# A minibinder for a Corynebacterium SCP domain-containing protein

Target sequence: MRKRTAVVAAALAITLVPAPAQAQDLSSSFASMSSLPARQYDPGLPWDVAEASRAKTYRNINFYRMQNGRLPWLRTGQLDAQAQAWAEELSRTNSFRHSATNVYENIAFSSHSPEAAFEQWRTSPGHNRNMLSSAHVVGIGAAHGYVAGHGWGYIVVMQAR

Starting binder: MSEVEEIAKIMKRAEKVKSKEELVELVREIRSDVVDIEEAMIVIEAAYKIVEKRKKASSSSSS

Computed backbone of the complex, before any changes:
């Protein structure tokens, strides 16, 4: 960002030294969010919080499947990465839409918690059918962002096949 | 075939395993792409038990 201005004016070769990652991460978290109506940058959920939410959603789905006489799903790293990328895309673009991926796909929004996704899906006939489908493997994505028509909150994506 | 498709085939094979030894070998085949290997072993064992329960129920109702 400053490079464009400095390139025009400066004769000095100035190398921008990256700020210490630890301090920047904390600063961007605190500065982020209280004063802007829409984010110019959405950092998503921290990886450990996102993983806890993804893991709990996965376990809720598998318990539900077994209660209904279905085989549980295996959670794969590749589908996790794919579902996570879609959740982050929805957050980045302020949108709420299905991917073009050939999977059984559920998406959910909640202003309160990512864990609300499972119950929303359970009580929606189409989403419920997807959770009880004949798929064998699954990935879960979880992000935080603004969604047009819904506001700020959590976006959760299930992709199974 | 993608790694996801290979793992899905392994889950289909889990319906046909006849011993714990076959189950352990099946889990070893998917080790590199599962998120948590211990959880995967539990899930595949649960799938095996469900399939075995279905076979018993089918046999009982047929007699």

All structures and effects on binding described here are predicted by computation, and none has been measured.

## Helix 1 and the connecting loop

The first variant combines V4T, E5D, I7A and I30L, and scores above the starting design, becoming the reference. Binder Val4 offered a backbone hydrogen bond and nonpolar contact; Thr4, similar in size but carrying a hydroxyl, hydrogen-bonds to both target Thr76 and Gln78. Asp5 keeps the salt bridge to target Arg161, Ala7 largely withdraws from the surface, and Leu30 only grazes target Leu74, as isoleucine did. Threonine plausibly suits this partly polar patch, though no edit can be credited individually.

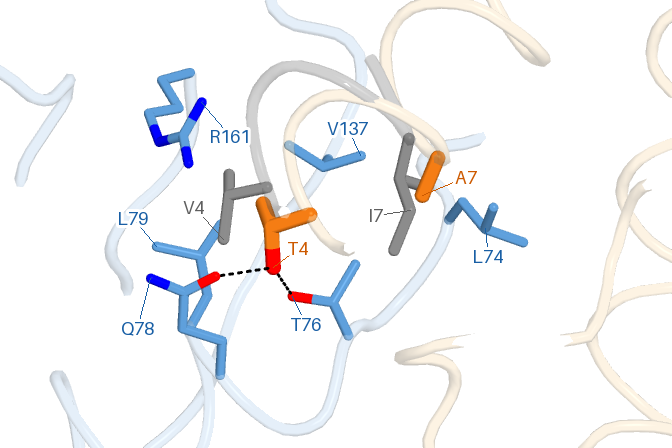
V4T and I7A near target Thr76, Gln78 and Val137, with old side chains gray, new ones orange and target residues blue. Only one of the repeated predictions is pictured each time, with dashes for its possible hydrogen bonds; the description keeps to bonds found in a majority of the models.

With E6K, A7S, R28K and V34A, the design ranks far lower than the reference. Binder positions 6 and 28 make no lasting contact before or after, and 7 and 34 only brush the target. Binder Asp33 stops resting against target Gly77, but such small changes do not explain so large a drop.

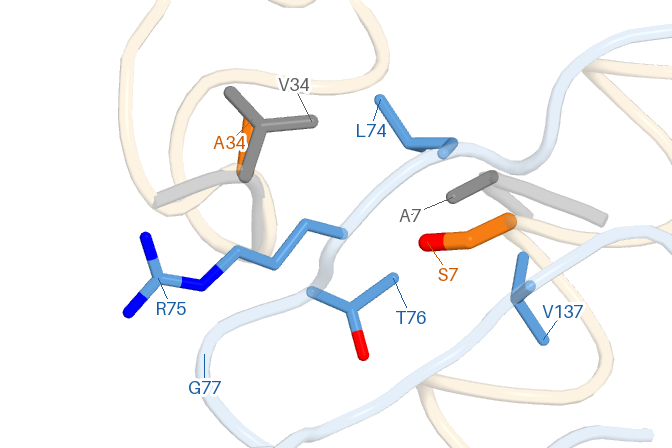
A7S and V34A beside target Leu74, Arg75, Thr76, Gly77 and Val137.

## Helix 3 and the loop along Arg75 to Gln78

M41K alone is expected to give a stronger binder, and is carried forward. Neither side chain at this helix 3 position engages the target. Elsewhere, binder Thr4 gains a backbone hydrogen bond to target Gln78 and binder Glu15 bonds to target His136, so the benefit is presumably indirect.

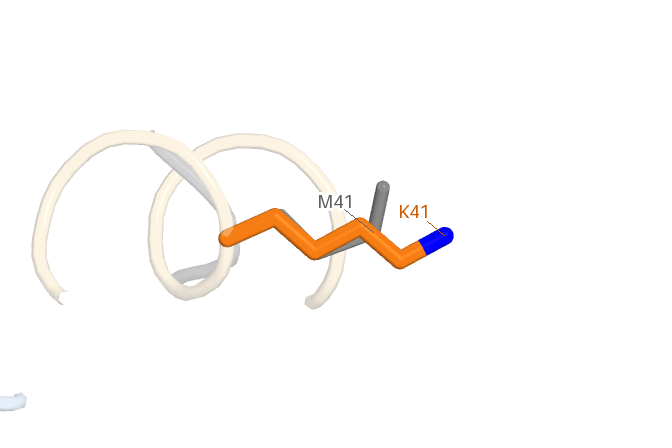
M41K, with no target residue close enough to be drawn.

The variant carrying E15D, V35A, A40V and V51A scores far below the reference. Val35, in the binder's loop, lay against target Arg75, Thr76 and Asp80 and made a backbone-to-backbone hydrogen bond with Arg75; Ala35 loses that bond and most of the contact. Asp15 gives up target His136 and Ala51 lets go of target Leu71, although Val40 gains target Leu74. Since β-branched valine favors an extended backbone, it may help hold the loop in position for pairing.

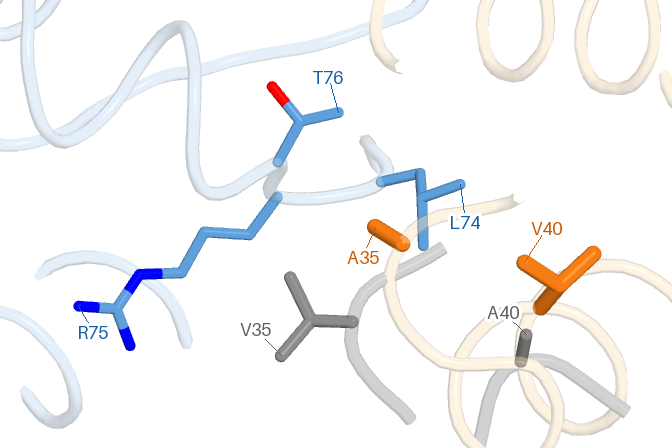
V35A and A40V near target Leu74, Arg75 and Thr76, with the old binder laid onto the new pose.

Together, M11I, V35A and E39Q are expected to make a much weaker binder. Ile11 keeps the methionine's contacts with target Leu74 and His136, but Ala35 again lacks the bond to target Arg75. Neutral Gln39 still leans on target Tyr58 but cannot form the salt bridge to target Arg59. Either loss could contribute.

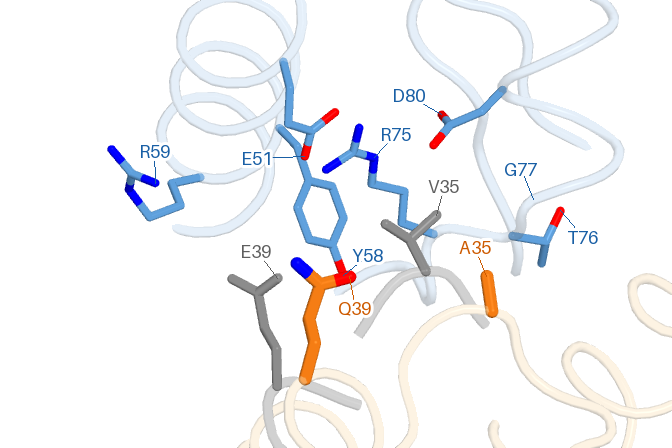
V35A and E39Q with target Tyr58, Arg59, Arg75 and Thr76.

D33Y ranks lower than the reference. The binder's loop keeps its backbone pairing with target Gly77, but Tyr33 loses the hydrogen bond that Asp33 made to the backbone of target Gln78. A short carboxylate is a good acceptor for an exposed backbone amide, a role the bulky ring probably cannot fill.

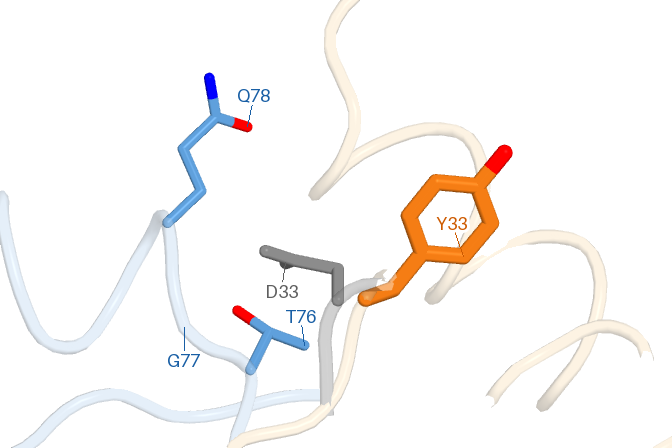
D33Y beside target Thr76, Gly77 and Gln78.

The edit I44L scores above the reference and is kept. Binder Ile44 only skimmed target Leu74, and Leu44 has no persistent target contact. The interface offers no explanation, though leucine's greater helix propensity might help helix 3.

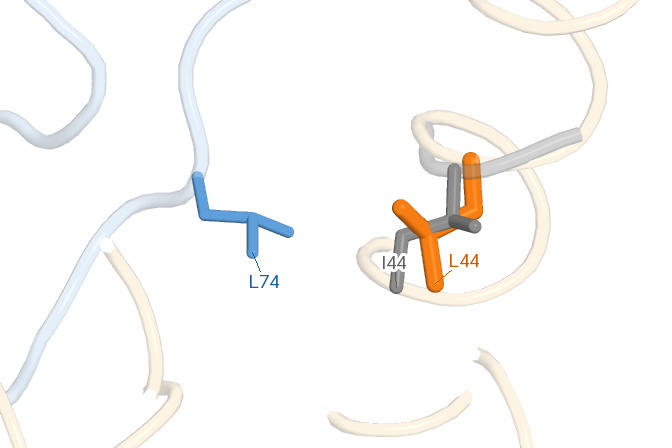
I44L near target Leu74.

Combining K9E, R31P and I50V gives a design that ranks higher and becomes the reference. Positions 9 and 31 stay off the target, while Val50 covers target Met66 and Leu71 as isoleucine did. Binder Leu30 settles against target Leu74, Asp33 against target Gly77, and Glu39 gains a salt bridge to target Arg59, although Glu15 loses its bond to target His136. Proline may stiffen the loop usefully, but its effect is not isolated.

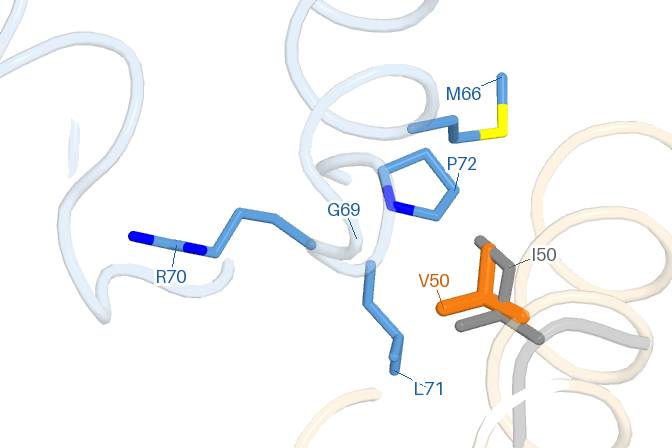
I50V with target Met66, Leu71 and Pro72.

## Around Leu71, Leu74 and His136

On its own, E15D scores level with the reference, which stays unchanged. Aspartate rests against target Leu71 just as glutamate does. With the bond to target His136 already absent, shortening this helix 1 side chain apparently costs nothing.

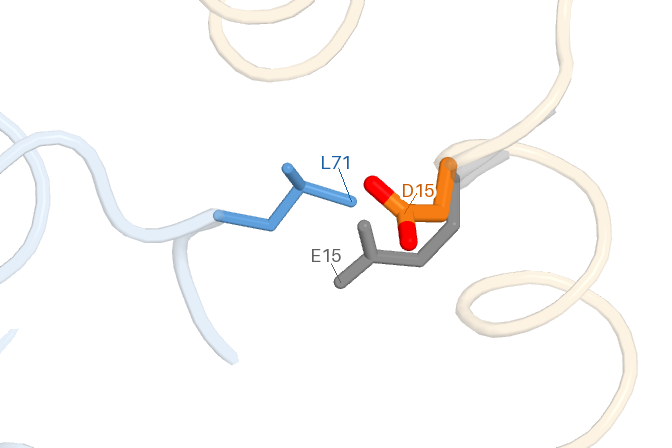
E15D beside target Leu71.

A variant with L30V, V35A, E39D and A47I ranks far lower. Val30 retreats from target Leu74, and Ala35 touches that residue but forfeits the backbone bond to target Arg75. Asp39 retains the negative charge yet loses the salt bridge to target Arg59, suggesting that reach matters too. Ile47 keeps the alanine's contacts with target Leu71 and Pro72, so the damage more likely lies among the other edits.

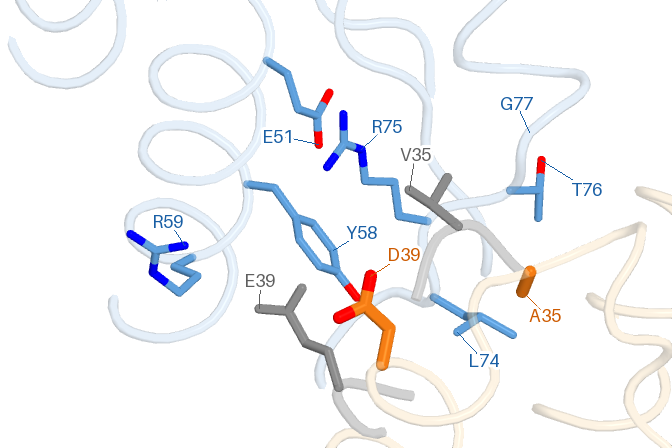
V35A and E39D with target Tyr58, Arg59, Leu74 and Arg75.

Tried on the current reference, D33Y is expected to be a much weaker binder. Here binder Asp33 nestles against target Gly77 and Gln78 and hydrogen-bonds to both backbones, whereas tyrosine retains only the main-chain pairing with Gly77. Binder Thr4 also loses its snug fit against target Thr76 and Gln78. The penalty may be larger this time because the aspartate is doing more.

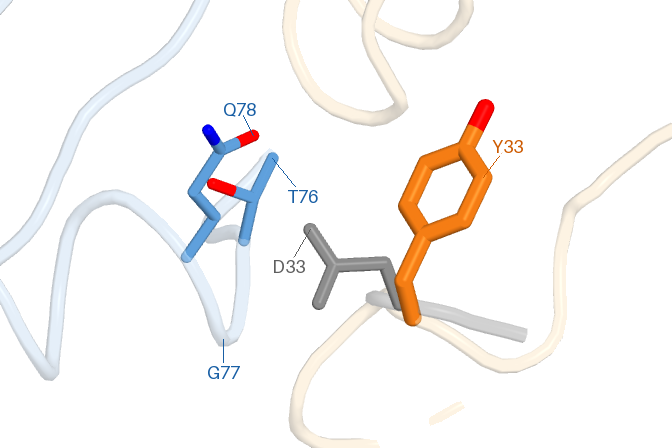
D33Y against target Thr76, Gly77 and Gln78.

K12D ranks about even with the reference and is not adopted. Both lysine and aspartate lie against target His136, so this helix 1 contact seems indifferent to the sign of the charge.

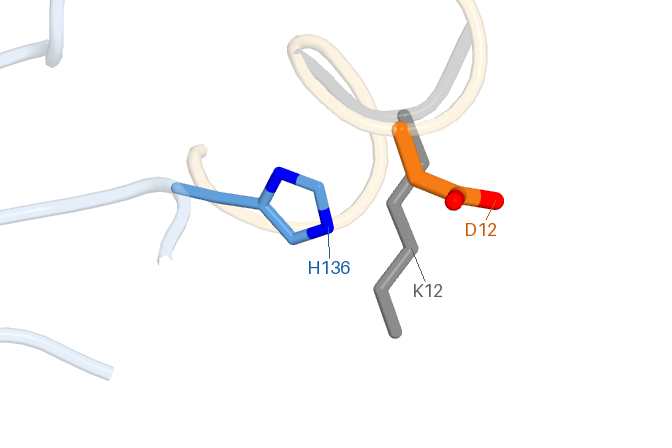
K12D next to target His136.

With A40G, the design scores much the same, and the reference stands. Alanine and glycine both make only glancing contact with target Leu74, so the methyl group appears to add little.

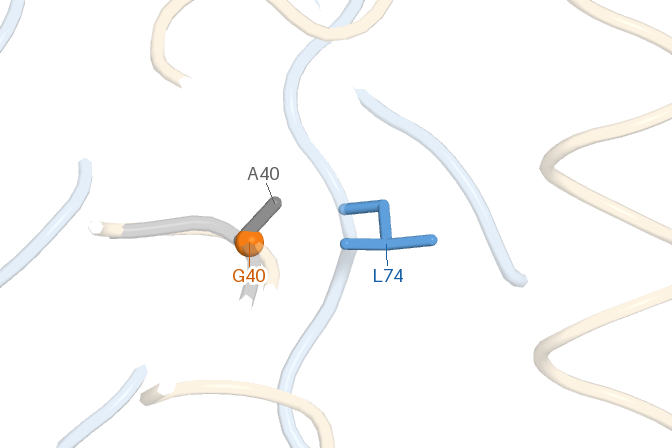
A40G near target Leu74.

For V51L, predicted binding is essentially unchanged, and the edit is left behind. The longer leucine reaches properly onto target Leu71, which valine only grazed, and binder Ile10 picks up target Leu74. Extra nonpolar contact here brings no evident reward.

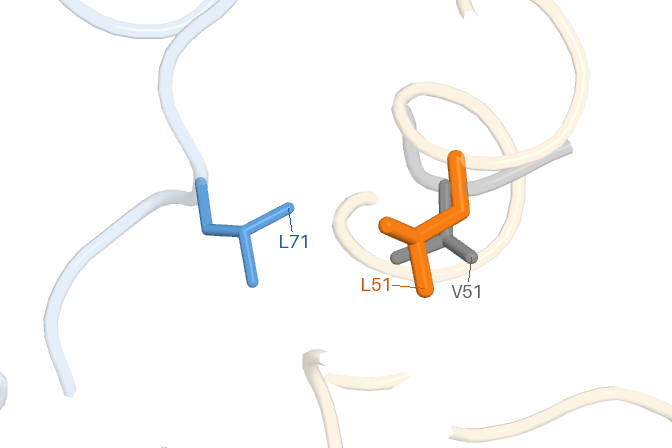
V51L beside target Leu71.

## Both helices and the loop between them

The set A7L, V35F, V50S and R54K scores far below the reference. Phe35 spreads over target Glu51, Arg75 and Gly77 but loses the backbone bond to Arg75, so a larger residue preserves that pairing no better than a smaller one. Polar Ser50 abandons most of the hydrophobic contact with target Met66 and Leu71. Leu7 gains contact with target Leu74 and Thr76, and Lys54 keeps the bond to the backbone of target Gly69, leaving 35 and 50 as the likelier causes.

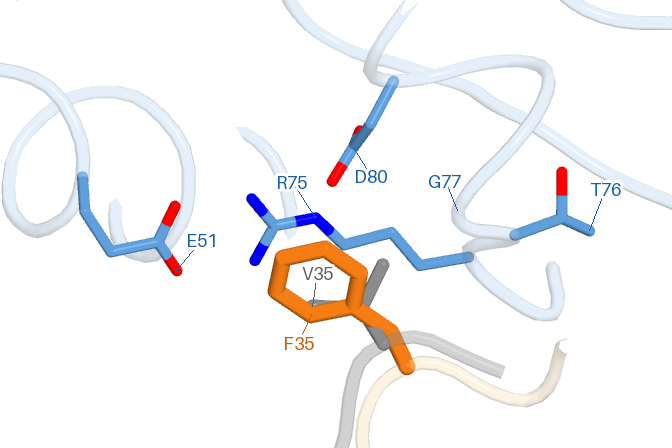
V35F among target Glu51, Arg75, Thr76, Gly77 and Asp80.

A7G, A8S, M11T and E15D, all in helix 1, are expected to yield a much weaker binder. Met11 spanned target Leu71, Leu74 and His136; Thr11 bonds to the His136 backbone but leaves both leucines. Ser8 trades target Val137 for His136, and binder Thr4 loses its bond to target Thr76. Asp15 was harmless alone, which points to lost hydrophobic cover or a helix loosened by glycine, serine and threonine.

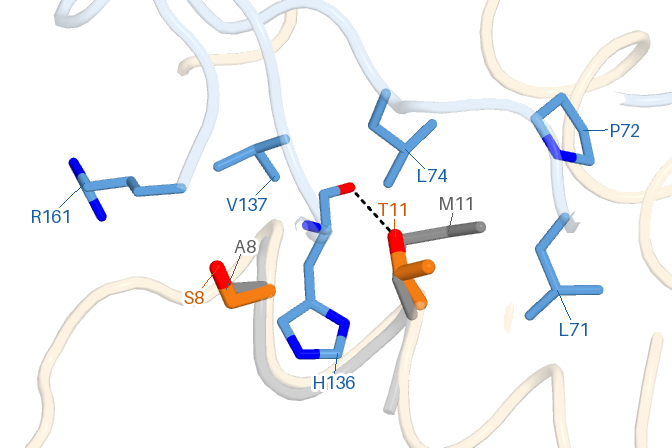
M11T and A8S with target Leu71, Leu74, His136 and Val137.

The variant with A7R, E15Y, V43F and V51G ranks lower, and the binder sits differently on the target. Phe43 gives up the valine's contact with target Leu74 and reaches target Tyr58, Arg59, Asn62 and Phe63. Tyr15 adds target Pro72, while Gly51 makes no contact. Arg7 brings a positive charge close to target Arg161, and binder Thr4 loses hydrogen bonds to target Thr76 and Gln78. Added bulk and charge repulsion may together displace helix 1.

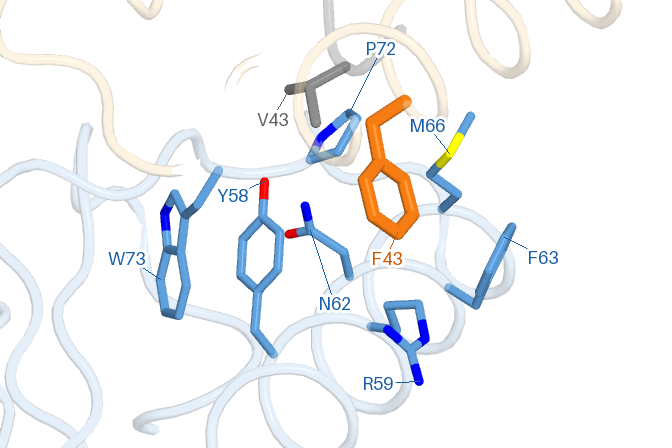
V43F with target Tyr58, Arg59, Asn62, Phe63 and Pro72.

## What the target asks of a binder

The best design carries V4T, E5D, I7A, K9E, I30L, R31P, M41K, I44L and I50V. It scores far above the start, and its interface is predicted with confidence.

Final binder: MSETDEAAEIMKRAEKVKSKEELVELVRELPSDVVDIEEAKIVLEAAYKVVEKRKKASSSSSS

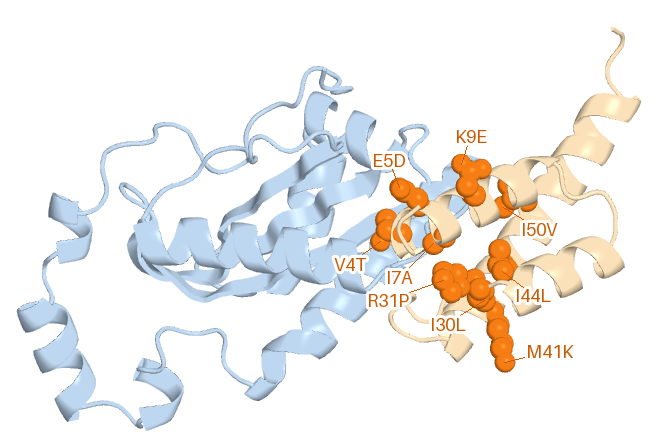
The final complex, with the target pale blue, the binder pale orange and side chains that differ from the start as orange spheres.

The predictions favor a binder loop that pairs with the target backbone from Arg75 to Gln78. Asp33 has the clearest support, since replacing it with tyrosine alone lowers the rank twice. Val35 also looks important: every replacement loses the Arg75 bond and ranks far lower, though always alongside other edits.

In helix 1, they favor a small hydrogen-bonding Thr4 at target Thr76 and Gln78, an acid at position 5 for target Arg161, and a long nonpolar Met11 across target Leu71 and Leu74. In helix 3, Glu39 offers both the charge and the length for target Arg59, while compact nonpolar residues at 43, 47 and 50 cover target Met66, Leu71, Pro72 and Leu74. Lys41 and Leu44 each help without direct contact.

Binder positions 12, 15, 40 and 51 tolerate the single edits tried. The modelled results argue against aromatics at 33 or 35 and, less directly, against polar residues at 11 or 50 and a positive charge near target Arg161. Added contact is unlikely to pay when it costs the hydrogen bonds along target Arg75 to Gln78.